# Antibody variants against a group II intron maturase-specific domain

The target was a group II intron maturase-specific domain-containing protein from Streptomycetaceae.

Target sequence, possibly a single domain of the protein: MRGWHLHTRTDLTFQELARRVNPKVAGWINYYGRFRPWELIPLLARINTYLLRWIRKKYKRLAAKRKALAKLQEIARRYPRMFAHWRLSPSQSAVLV

Starting antibody Fv, numbered sequentially along each chain: VH: QVQLQESGPGLVKPSETLSLTCTVSGFSVSDDLWHWVRQAPGKGLEWLGVIKNYAFKFYNTPFTSRLTISVDTSKNQFSLKLSSVTAADTAVYYCARSYEVIFDHWGQGTLVTVSS VL: EIVLTQSPDFQSVTPKEKVTITCRASQSVSNFVHWYQQKPDQSPKLLIKHASTLVSGIPSRFSGSGSGTDFTLTINSLEAEDAATYYCQQTSNLSWTFGQGTKLEIK

Predicted structure:
Amino acid sequence: MRGWHLHTRTDLTFQELARRVNPKVAGWINYYGRFRPWELIPLLARINTYLLRWIRKKYKRLAAKRKALAKLQEIARRYPRMFAHWRLSPSQSAVLV
Amino acid sequence: QVQLQESGPGLVKPSETLSLTCTVSGFSVSDDLWHWVRQAPGKGLEWLGVIKNYAFKFYNTPFTSRLTISVDTSKNQFSLKLSSVTAADTAVYYCARSYEVIFDHWGQGTLVTVSS
Amino acid sequence: EIVLTQSPDFQSVTPKEKVTITCRASQSVSNFVHWYQQKPDQSPKLLIKHASTLVSGIPSRFSGSGSGTDFTLTINSLEAEDAATYYCQQTSNLSWTFGQGTKLEIK
Repeated sequence: MRGWHLHTRTDLTFQELARRVNPKVAGWINYYGRFRPWELIPLLARINTYLLRWIRKKYKRLAAKRKALAKLQEIARRYPRMFAHWRLSPSQSAVLV
Repeated sequence: QVQLQESGPGLVKPSETLSLTCTVSGFSVSDDLWHWVRQAPGKGLEWLGVIKNYAFKFYNTPFTSRLTISVDTSKNQFSLKLSSVTAADTAVYYCARSYEVIFDHWGQGTLVTVSS
Repeated sequence: EIVLTQSPDFQSVTPKEKVTITCRASQSVSNFVHWYQQKPDQSPKLLIKHASTLVSGIPSRFSGSGSGTDFTLTINSLEAEDAATYYCQQTSNLSWTFGQGTKLEIK
């Protein structure tokens, strides 16, 4: 992911983006949760920042950060399991402020 | 250094919403992990949840339906709202910062009493 | 949820004695256990991080040991100002938990 310019792959749908990132995200959650728990929250925050950047590039009318965040929140509400890090608990999403 | 100060009403009626604010000085609220912890009178410490700016939040399981933690970067504050309170929510509420999974800075605490 | 059980709940101790407090986790938490001291009407104060690392500014009479499920806080030669309640905390997952506390009083 870091070596890929994923924020420029705006030809992908949300589902296609999720399929590309989820296996690595799931692996990171397992590794950091066991061995470096203090780095897990910064990692999850960084993933969401990439998703926000991707939304702002894909949808020009959502270029404002506030609008892009609202879209991300809408997608997470409708599809709470789309990204591997969105369902850390049965009762809550780890993304949304 | 980082300084944290809780503020808000000390008395809340049952079924209403408990609302507290933590004012942060010395650091930007945007840069770190910010927590709420509470302690009922004569009882132990209970972690409520964490927020990192707009990118991440996570709540202790019993509170997921009632708790909201939010950040106001313009005022360098983060806040707590706990809805539908009962007498069991009477406690001293602390705001805290964590670094490398430890609480390295705490506010002085504020008592909130839930009473008719 | 990872439950931390401290022992004892309460201990009355004589100055200069060695005091040992234990914390037992319901499942392995590696070395992600931390110890706090709390005096009446004060915020908790961090003493030991990551099971055994003494925090800067904390007297050397405090020490910690353990890994996995069994952890110990030791006060070597207790002083009067050490009368307080002591808490262990685990941070091996996102659901951080505290032990129920151990209150130390001076005889």

All structures and binding outcomes were computed predictions, and none was measured.

## CDR-H2 and the surrounding loops

In step 1, the heavy-chain Phe58Thr replacement seemed to do nothing to predicted binding. In CDR-H2, Phe58 had rested against Leu88 and Gln92 of the target's C-terminal loop, whereas the smaller threonine only grazed target Ser91 and Ala94. Heavy-chain Tyr59 and Thr64 also lost their contacts with target Gln92, apparently at little cost. The starting design remained the incumbent.

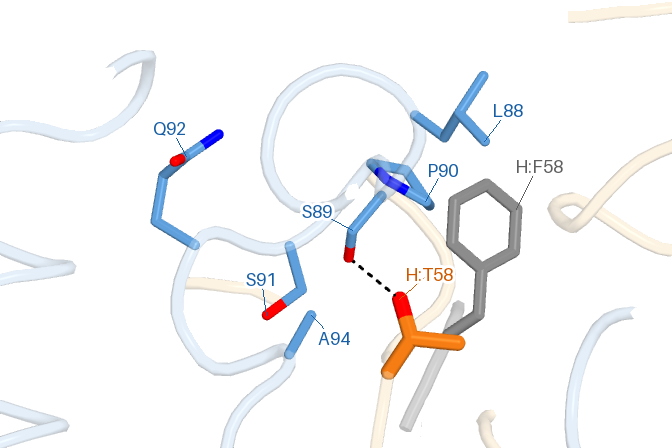
Heavy-chain Phe58Thr is shown with the old side chain gray, the new one orange and target residues, including Leu88, Ser91, Gln92 and Ala94, blue. In every panel, a dashed line is a polar contact in that particular model; some don't hold up in repeat predictions, and the text doesn't count them.

In step 2, the light-chain Ser92Asn variant was predicted to bind far less strongly than the incumbent. This CDR-L3 serine had lightly touched target Gly33 and Pro37, and the variant could not be placed reliably. The larger amide may have lacked room beside that helical surface.

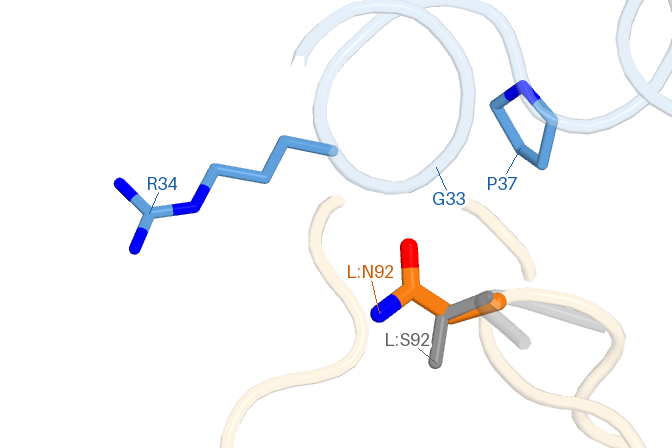
Light-chain Ser92Asn is laid onto the earlier pose, near target Gly33, Arg34 and Pro37.

Where heavy-chain Leu33Met was made, in step 3, predicted affinity slipped. The CDR-H1 leucine had leaned on target Ile41, but methionine yielded no dependable binding geometry. Both are hydrophobic, so a branched, less flexible shape may have mattered.

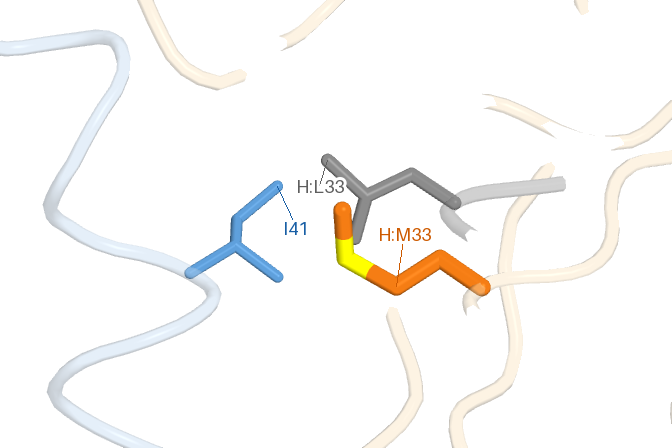
Heavy-chain Leu33Met is shown beside target Ile41.

In step 4, grafting heavy-chain Phe58Leu/Val101Trp onto the incumbent left its modelled grip unchanged. In CDR-H3, Val101 had contacted target Trp38; tryptophan also reached Pro37 and Ile41 and hydrogen-bonded to the Trp38 backbone. Heavy-chain Leu58, however, only brushed target Ser93 and Ala94, and the bond from heavy-chain Tyr59 to target Gln92 disappeared. Gains on the helical surface may have offset losses along the loop, and the pair was not kept.

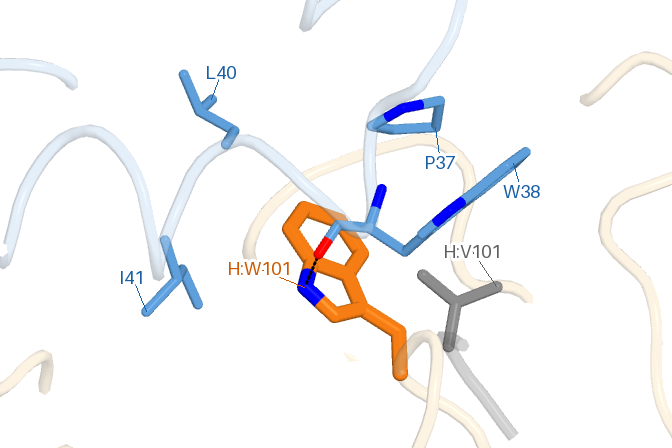
Heavy-chain Val101Trp is shown with target Pro37, Trp38, Leu40 and Ile41.

Heavy-chain Ile51Val/light-chain Phe32Arg undermined the predicted interaction in step 5. Ile51 in CDR-H2 had met target Val97, while Phe32 in CDR-L1 had covered target Pro37 and Trp38. No convincing complex emerged. Either shortening the isoleucine or exchanging the ring for a charge could have weakened nonpolar packing.

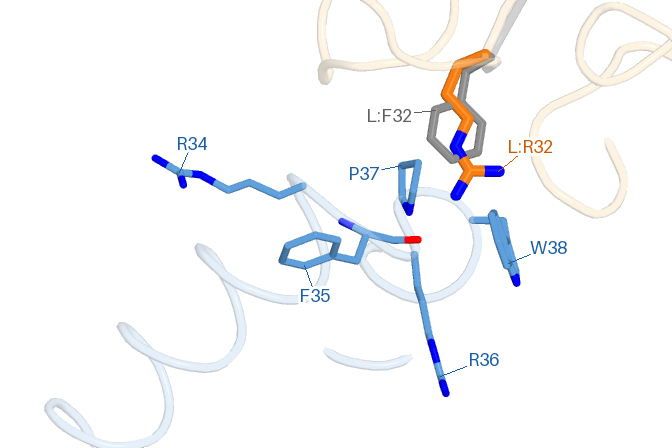
Light-chain Phe32Arg is superimposed on the earlier pose, beside target Arg34 through Trp38.

In step 6, the heavy-chain Tyr54Thr replacement seemed to hurt predicted binding severely. The CDR-H2 tyrosine had made only glancing contact with target Lys65 and Val97, yet without it the antibody had no well-defined placement. Those light contacts did not explain so large a loss.

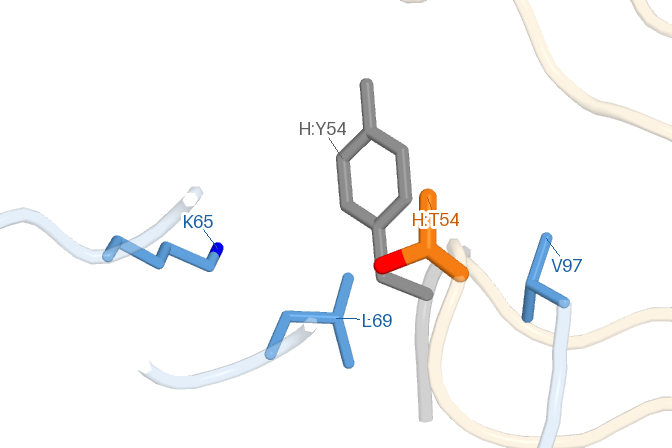
Heavy-chain Tyr54Thr is laid onto the earlier pose, with target Lys65, Leu69 and Val97.

The heavy-chain Leu33Val/Phe58Asn variant of step 7 was expected to bind much less strongly than the incumbent. Leu33 had contacted target Ile41, and Phe58 target Leu88 and Gln92; the new contacts could not be assigned with confidence. Reducing nonpolar surface at both sites may have been costly, but neither replacement could be blamed individually.

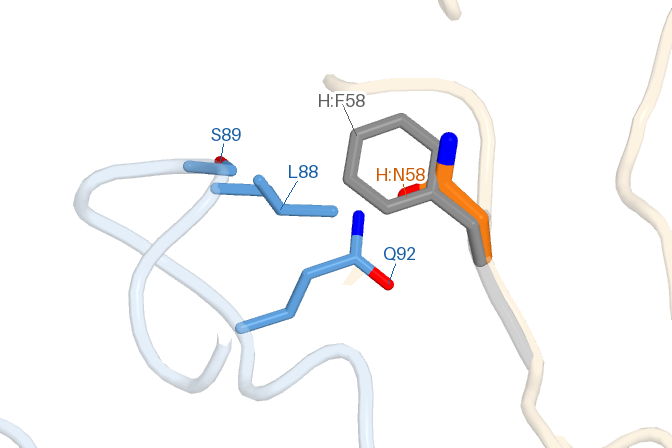
Heavy-chain Phe58Asn is overlaid on the earlier pose, near target Leu88, Ser89 and Gln92.

## The target's C-terminal loop and neighboring helical surface

With heavy-chain Lys57Ala, in step 8, predicted affinity climbed. The CDR-H2 lysine had lain against target Val97, whereas alanine formed a backbone-to-backbone hydrogen bond with target Ala94. Heavy-chain Tyr59 gained a similar bond with target Gln92, and heavy-chain Val50 reached target Ile41, although some aromatic packing on the loop was lost. Removing a long, charged side chain may have let the two backbones approach more closely. This variant became the incumbent.

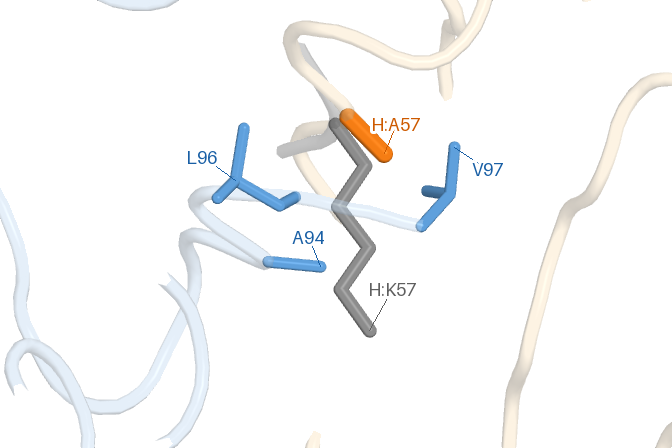
Heavy-chain Lys57Ala is shown with target Ala94, Leu96 and Val97.

In step 9, introducing light-chain Leu94Tyr loosened the incumbent's modelled grip. The CDR-L3 leucine had nestled against target Leu40 and Ile41, and the tyrosine variant's position was uncertain. A rigid ring with a polar tip probably suited this aliphatic patch less well.

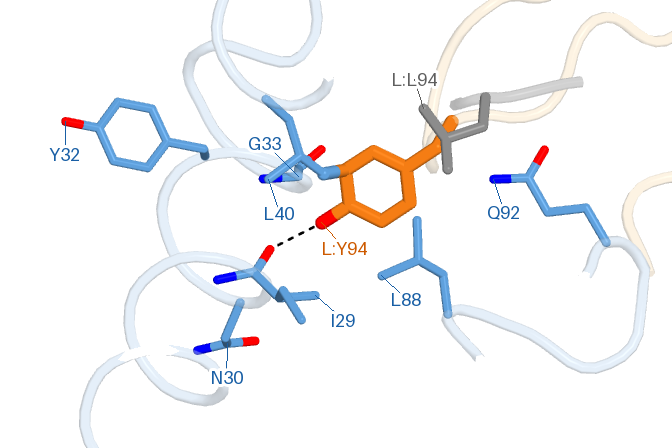
Light-chain Leu94Tyr is shown among target residues including Gly33, Leu40, Leu88 and Gln92.

Owing to heavy-chain Phe58Thr/Ile102Thr, the computed interaction was weakened in step 10. Position 58 traded packing against target Ser89, Gln92 and Ser93 for a hydrogen bond to the Ser93 backbone, while heavy-chain Ala57 and Tyr59 lost their bonds to the loop. Position 102 in CDR-H3 had no consistent target contact before or after, so any effect it had was presumably indirect.

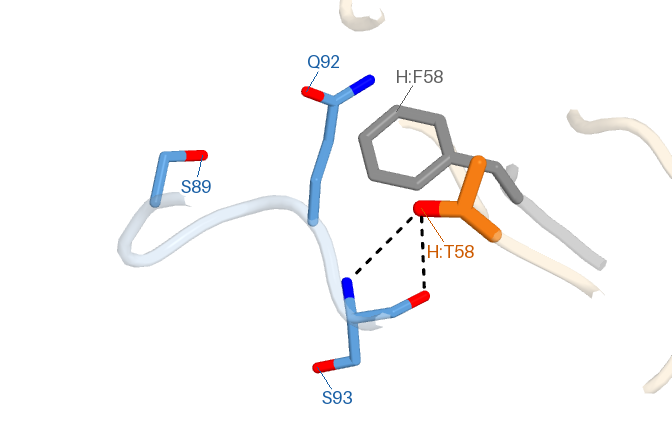
Heavy-chain Phe58Thr is shown beside target Ser89, Gln92 and Ser93.

In step 11, light-chain Phe32Arg seemed to do great harm to predicted binding. The ring's contact with target Pro37 and Trp38 gave way to a complex that could not be modelled reliably. Unlike step 5, this isolated the replacement. Proline and tryptophan both offer good surfaces for an aromatic partner, which arginine probably replaced poorly.

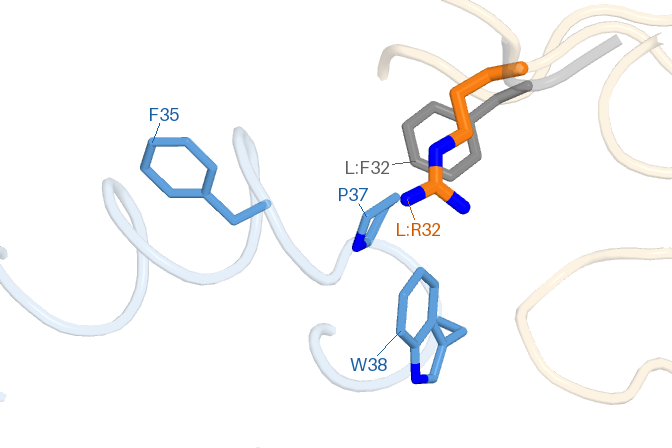
Light-chain Phe32Arg is laid onto the earlier pose, near target Phe35, Pro37 and Trp38.

In step 12, the heavy-chain Phe58Thr/Val101Gly variant was predicted to bind more strongly than the incumbent. Both positions gave up packing: Thr58 merely skimmed target Gln92, and Gly101 target Trp38. Heavy-chain Ala57 and Tyr59 again lost their hydrogen bonds to the loop, while light-chain Leu94 gained contact with target Leu44. Smaller residues may have let the antibody settle differently against the helical surface, but the contacts did not clearly explain the gain. Both replacements were carried forward.

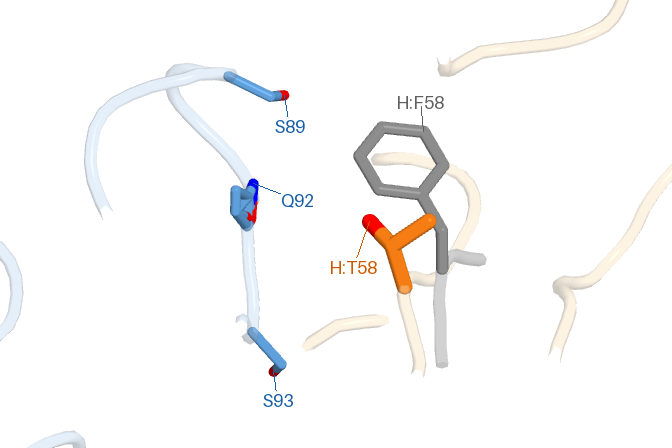
Heavy-chain Phe58Thr is drawn with target Ser89, Gln92 and Ser93.

## The patch around target Ile41 and Ala45

Where heavy-chain Lys52Trp was made, in step 13, predicted affinity fell sharply. The CDR-H2 lysine had touched target Ala45, and tryptophan kept that contact while adding Pro42. The contacts alone did not account for the loss, though a rigid indole may have fitted poorly where a flexible, charged chain had been.

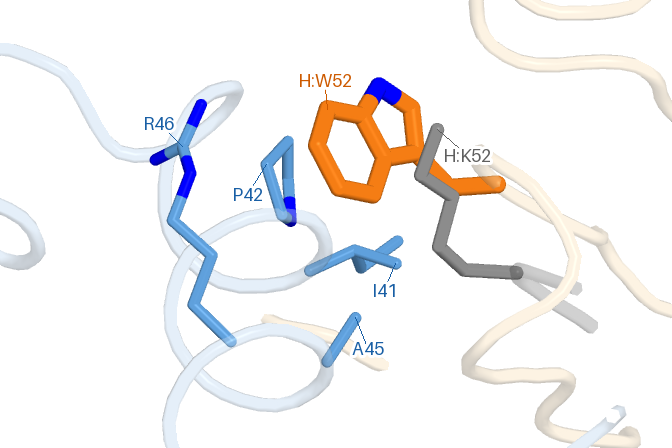
Heavy-chain Lys52Trp is shown with target Ile41, Pro42, Ala45 and Arg46.

In step 14, grafting heavy-chain Phe56Tyr/light-chain Leu94Trp onto the incumbent loosened its predicted hold. In CDR-H2, Tyr56 retained the phenylalanine's contacts with target Ile41, Leu44 and Ala45 and added Leu88 and Ala94. Light-chain Trp94 kept target Leu40 and Leu88 and reached Gly33, but gave up Ile41 and Leu44. That retreat from the hydrophobic patch may have outweighed the additions.

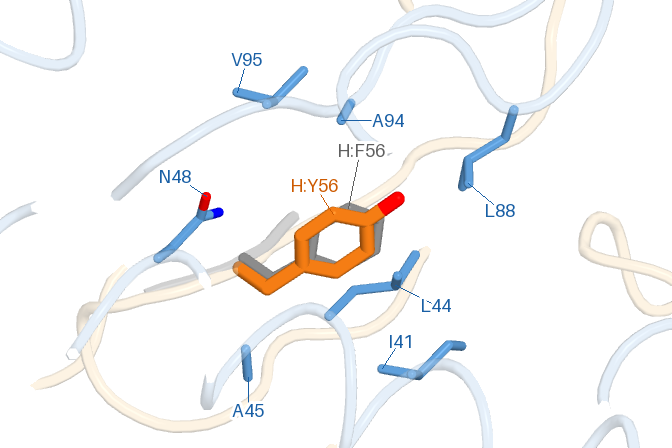
Heavy-chain Phe56Tyr is shown among target residues including Ile41, Leu44, Ala45, Leu88 and Ala94.

With heavy-chain Phe56Tyr alone, in step 15, the computed interaction was essentially undisturbed. Either ring covered target Ile41, Leu44 and Ala45, and new contacts from heavy-chain Ile51 and Tyr54 to target Leu96 brought no evident benefit. This tolerance pointed to light-chain Leu94Trp as the likelier liability in step 14. The incumbent kept Phe56.

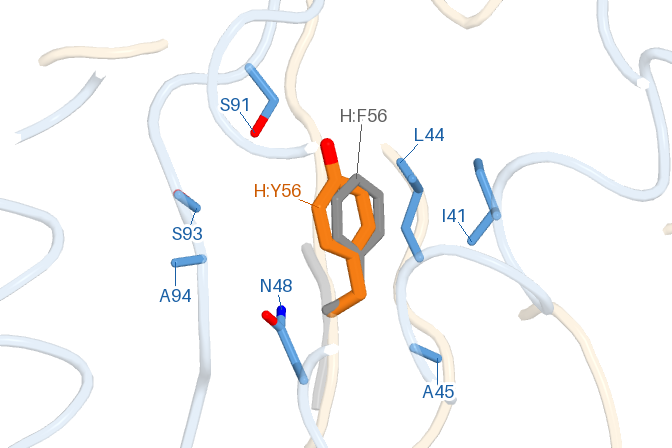
Heavy-chain Phe56Tyr is drawn with target residues including Ile41, Leu44, Ala45 and Asn48.

## Heavy-chain contacts from target Trp38 to the C-terminus

In step 16, heavy-chain Ala57Leu/Gly101Arg seemed to hurt predicted binding badly. Ala57 had lightly contacted target Ser93, Ala94 and Val95, and Gly101 had grazed target Trp38. The variant yielded no trustworthy arrangement. Added bulk at either site, or the new charge, may have prevented close approach.

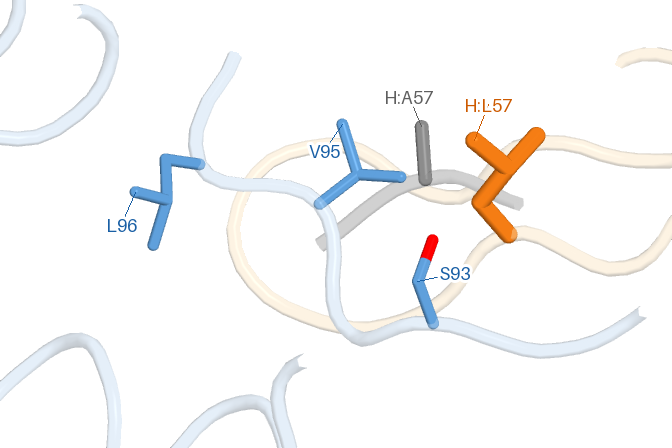
Heavy-chain Ala57Leu is shown near target Ser93, Val95 and Leu96.

The heavy-chain Leu33Val/Glu100Lys variant of step 17 was expected to bind more strongly than the incumbent. Position 33 kept target Ile41 but released Pro42, and Lys100 in CDR-H3 lay against target Trp38, as glutamate had. The pose shifted, and heavy-chain Tyr54 and Ala57 formed backbone-to-backbone hydrogen bonds with target Val97 and Val95, respectively. Heavy-chain Lys52 gained contact with target Ile41 as heavy-chain Val50 lost it, and light-chain Leu94 left target Leu44.

A cation can interact favorably with an indole, and the shorter valine may have permitted the shift, but their contributions were not separated. Leu33Val had also been part of the unfavorable pair in step 7, so its value could have depended on context. This variant became the incumbent.

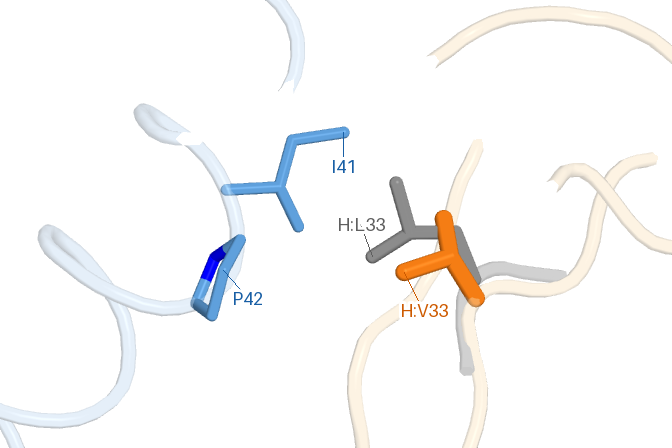
Heavy-chain Leu33Val is shown beside target Ile41 and Pro42.

With heavy-chain Thr58Phe/Lys100Arg, in step 18, modelled affinity slipped. Thr58 had contacted target Leu88 and hydrogen-bonded to Gln92 and the Ser93 backbone. Phenylalanine touched Leu88 and Gln92 but lacked those bonds, while Arg100 stayed against target Trp38. Heavy-chain Tyr54 also lost target Leu69, and light-chain Leu94 its backbone bond to target Gln92. Removing the threonine hydroxyl was a plausible cause, although arginine could have contributed. Neither replacement was kept.

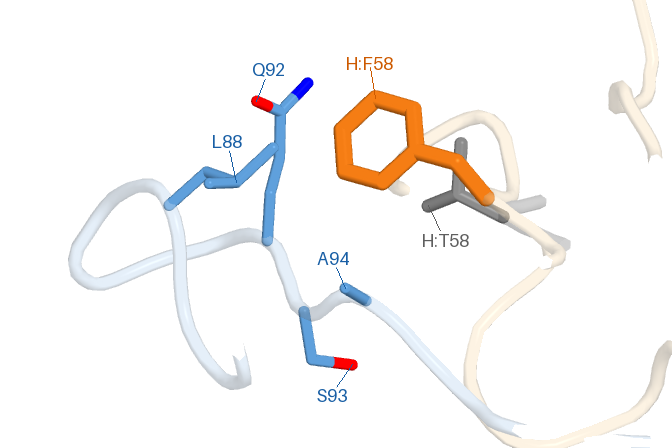
Heavy-chain Thr58Phe is shown with target Leu88, Gln92, Ser93 and Ala94.

## The whole interface

The best design was that of step 17, carrying heavy-chain Leu33Val/Lys57Ala/Phe58Thr/Glu100Lys/Val101Gly and an unchanged light chain. It was predicted to bind far better than the start, and its interface was modelled with moderate confidence.

Final sequence: VH: QVQLQESGPGLVKPSETLSLTCTVSGFSVSDDVWHWVRQAPGKGLEWLGVIKNYAFATYNTPFTSRLTISVDTSKNQFSLKLSSVTAADTAVYYCARSYKGIFDHWGQGTLVTVSS VL: EIVLTQSPDFQSVTPKEKVTITCRASQSVSNFVHWYQQKPDQSPKLLIKHASTLVSGIPSRFSGSGSGTDFTLTINSLEAEDAATYYCQQTSNLSWTFGQGTKLEIK

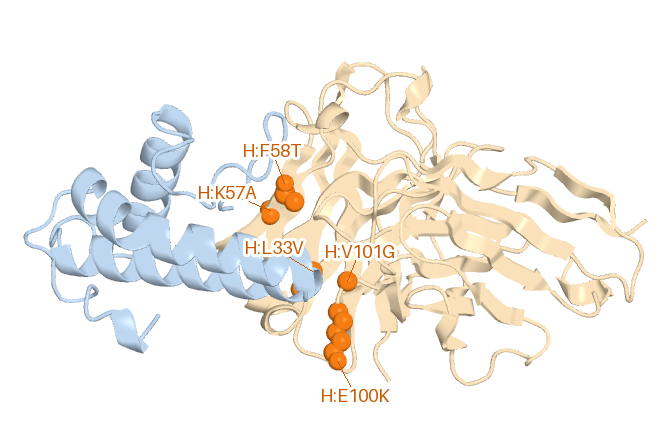
The final complex is shown with the target pale blue, the antibody pale orange and side chains that differ from the start as orange spheres.

On the target's helical surface, the predictions favored closely fitted nonpolar side chains. These were an aromatic ring at light-chain 32 against target Pro37 and Trp38, leucine at light-chain 94 against target Leu40, Ile41 and Leu88, and phenylalanine or tyrosine at heavy-chain 56 over target Ile41, Leu44 and Ala45. A branched aliphatic residue at heavy-chain 33 and lysine at heavy-chain 52 also bordered target Ile41.

Along the target's C-terminal loop, they favored backbone pairing with CDR-H2, with a small residue at heavy-chain 57 and tyrosine retained at heavy-chain 54, where it also reached target Leu52, Lys65 and Leu69. Heavy-chain Ala57 was the only improvement isolated by a single replacement. Heavy-chain Thr58 with Gly101, and Val33 with Lys100, were supported only as pairs.

The predictions disfavored arginine at light-chain 32, asparagine at light-chain 92, methionine at heavy-chain 33, threonine at heavy-chain 54, and large aromatics at heavy-chain 52 or light-chain 94. Overall, they favored keeping the hydrophobic anchors and leaving room for the backbones to meet over adding bulk to gain contact.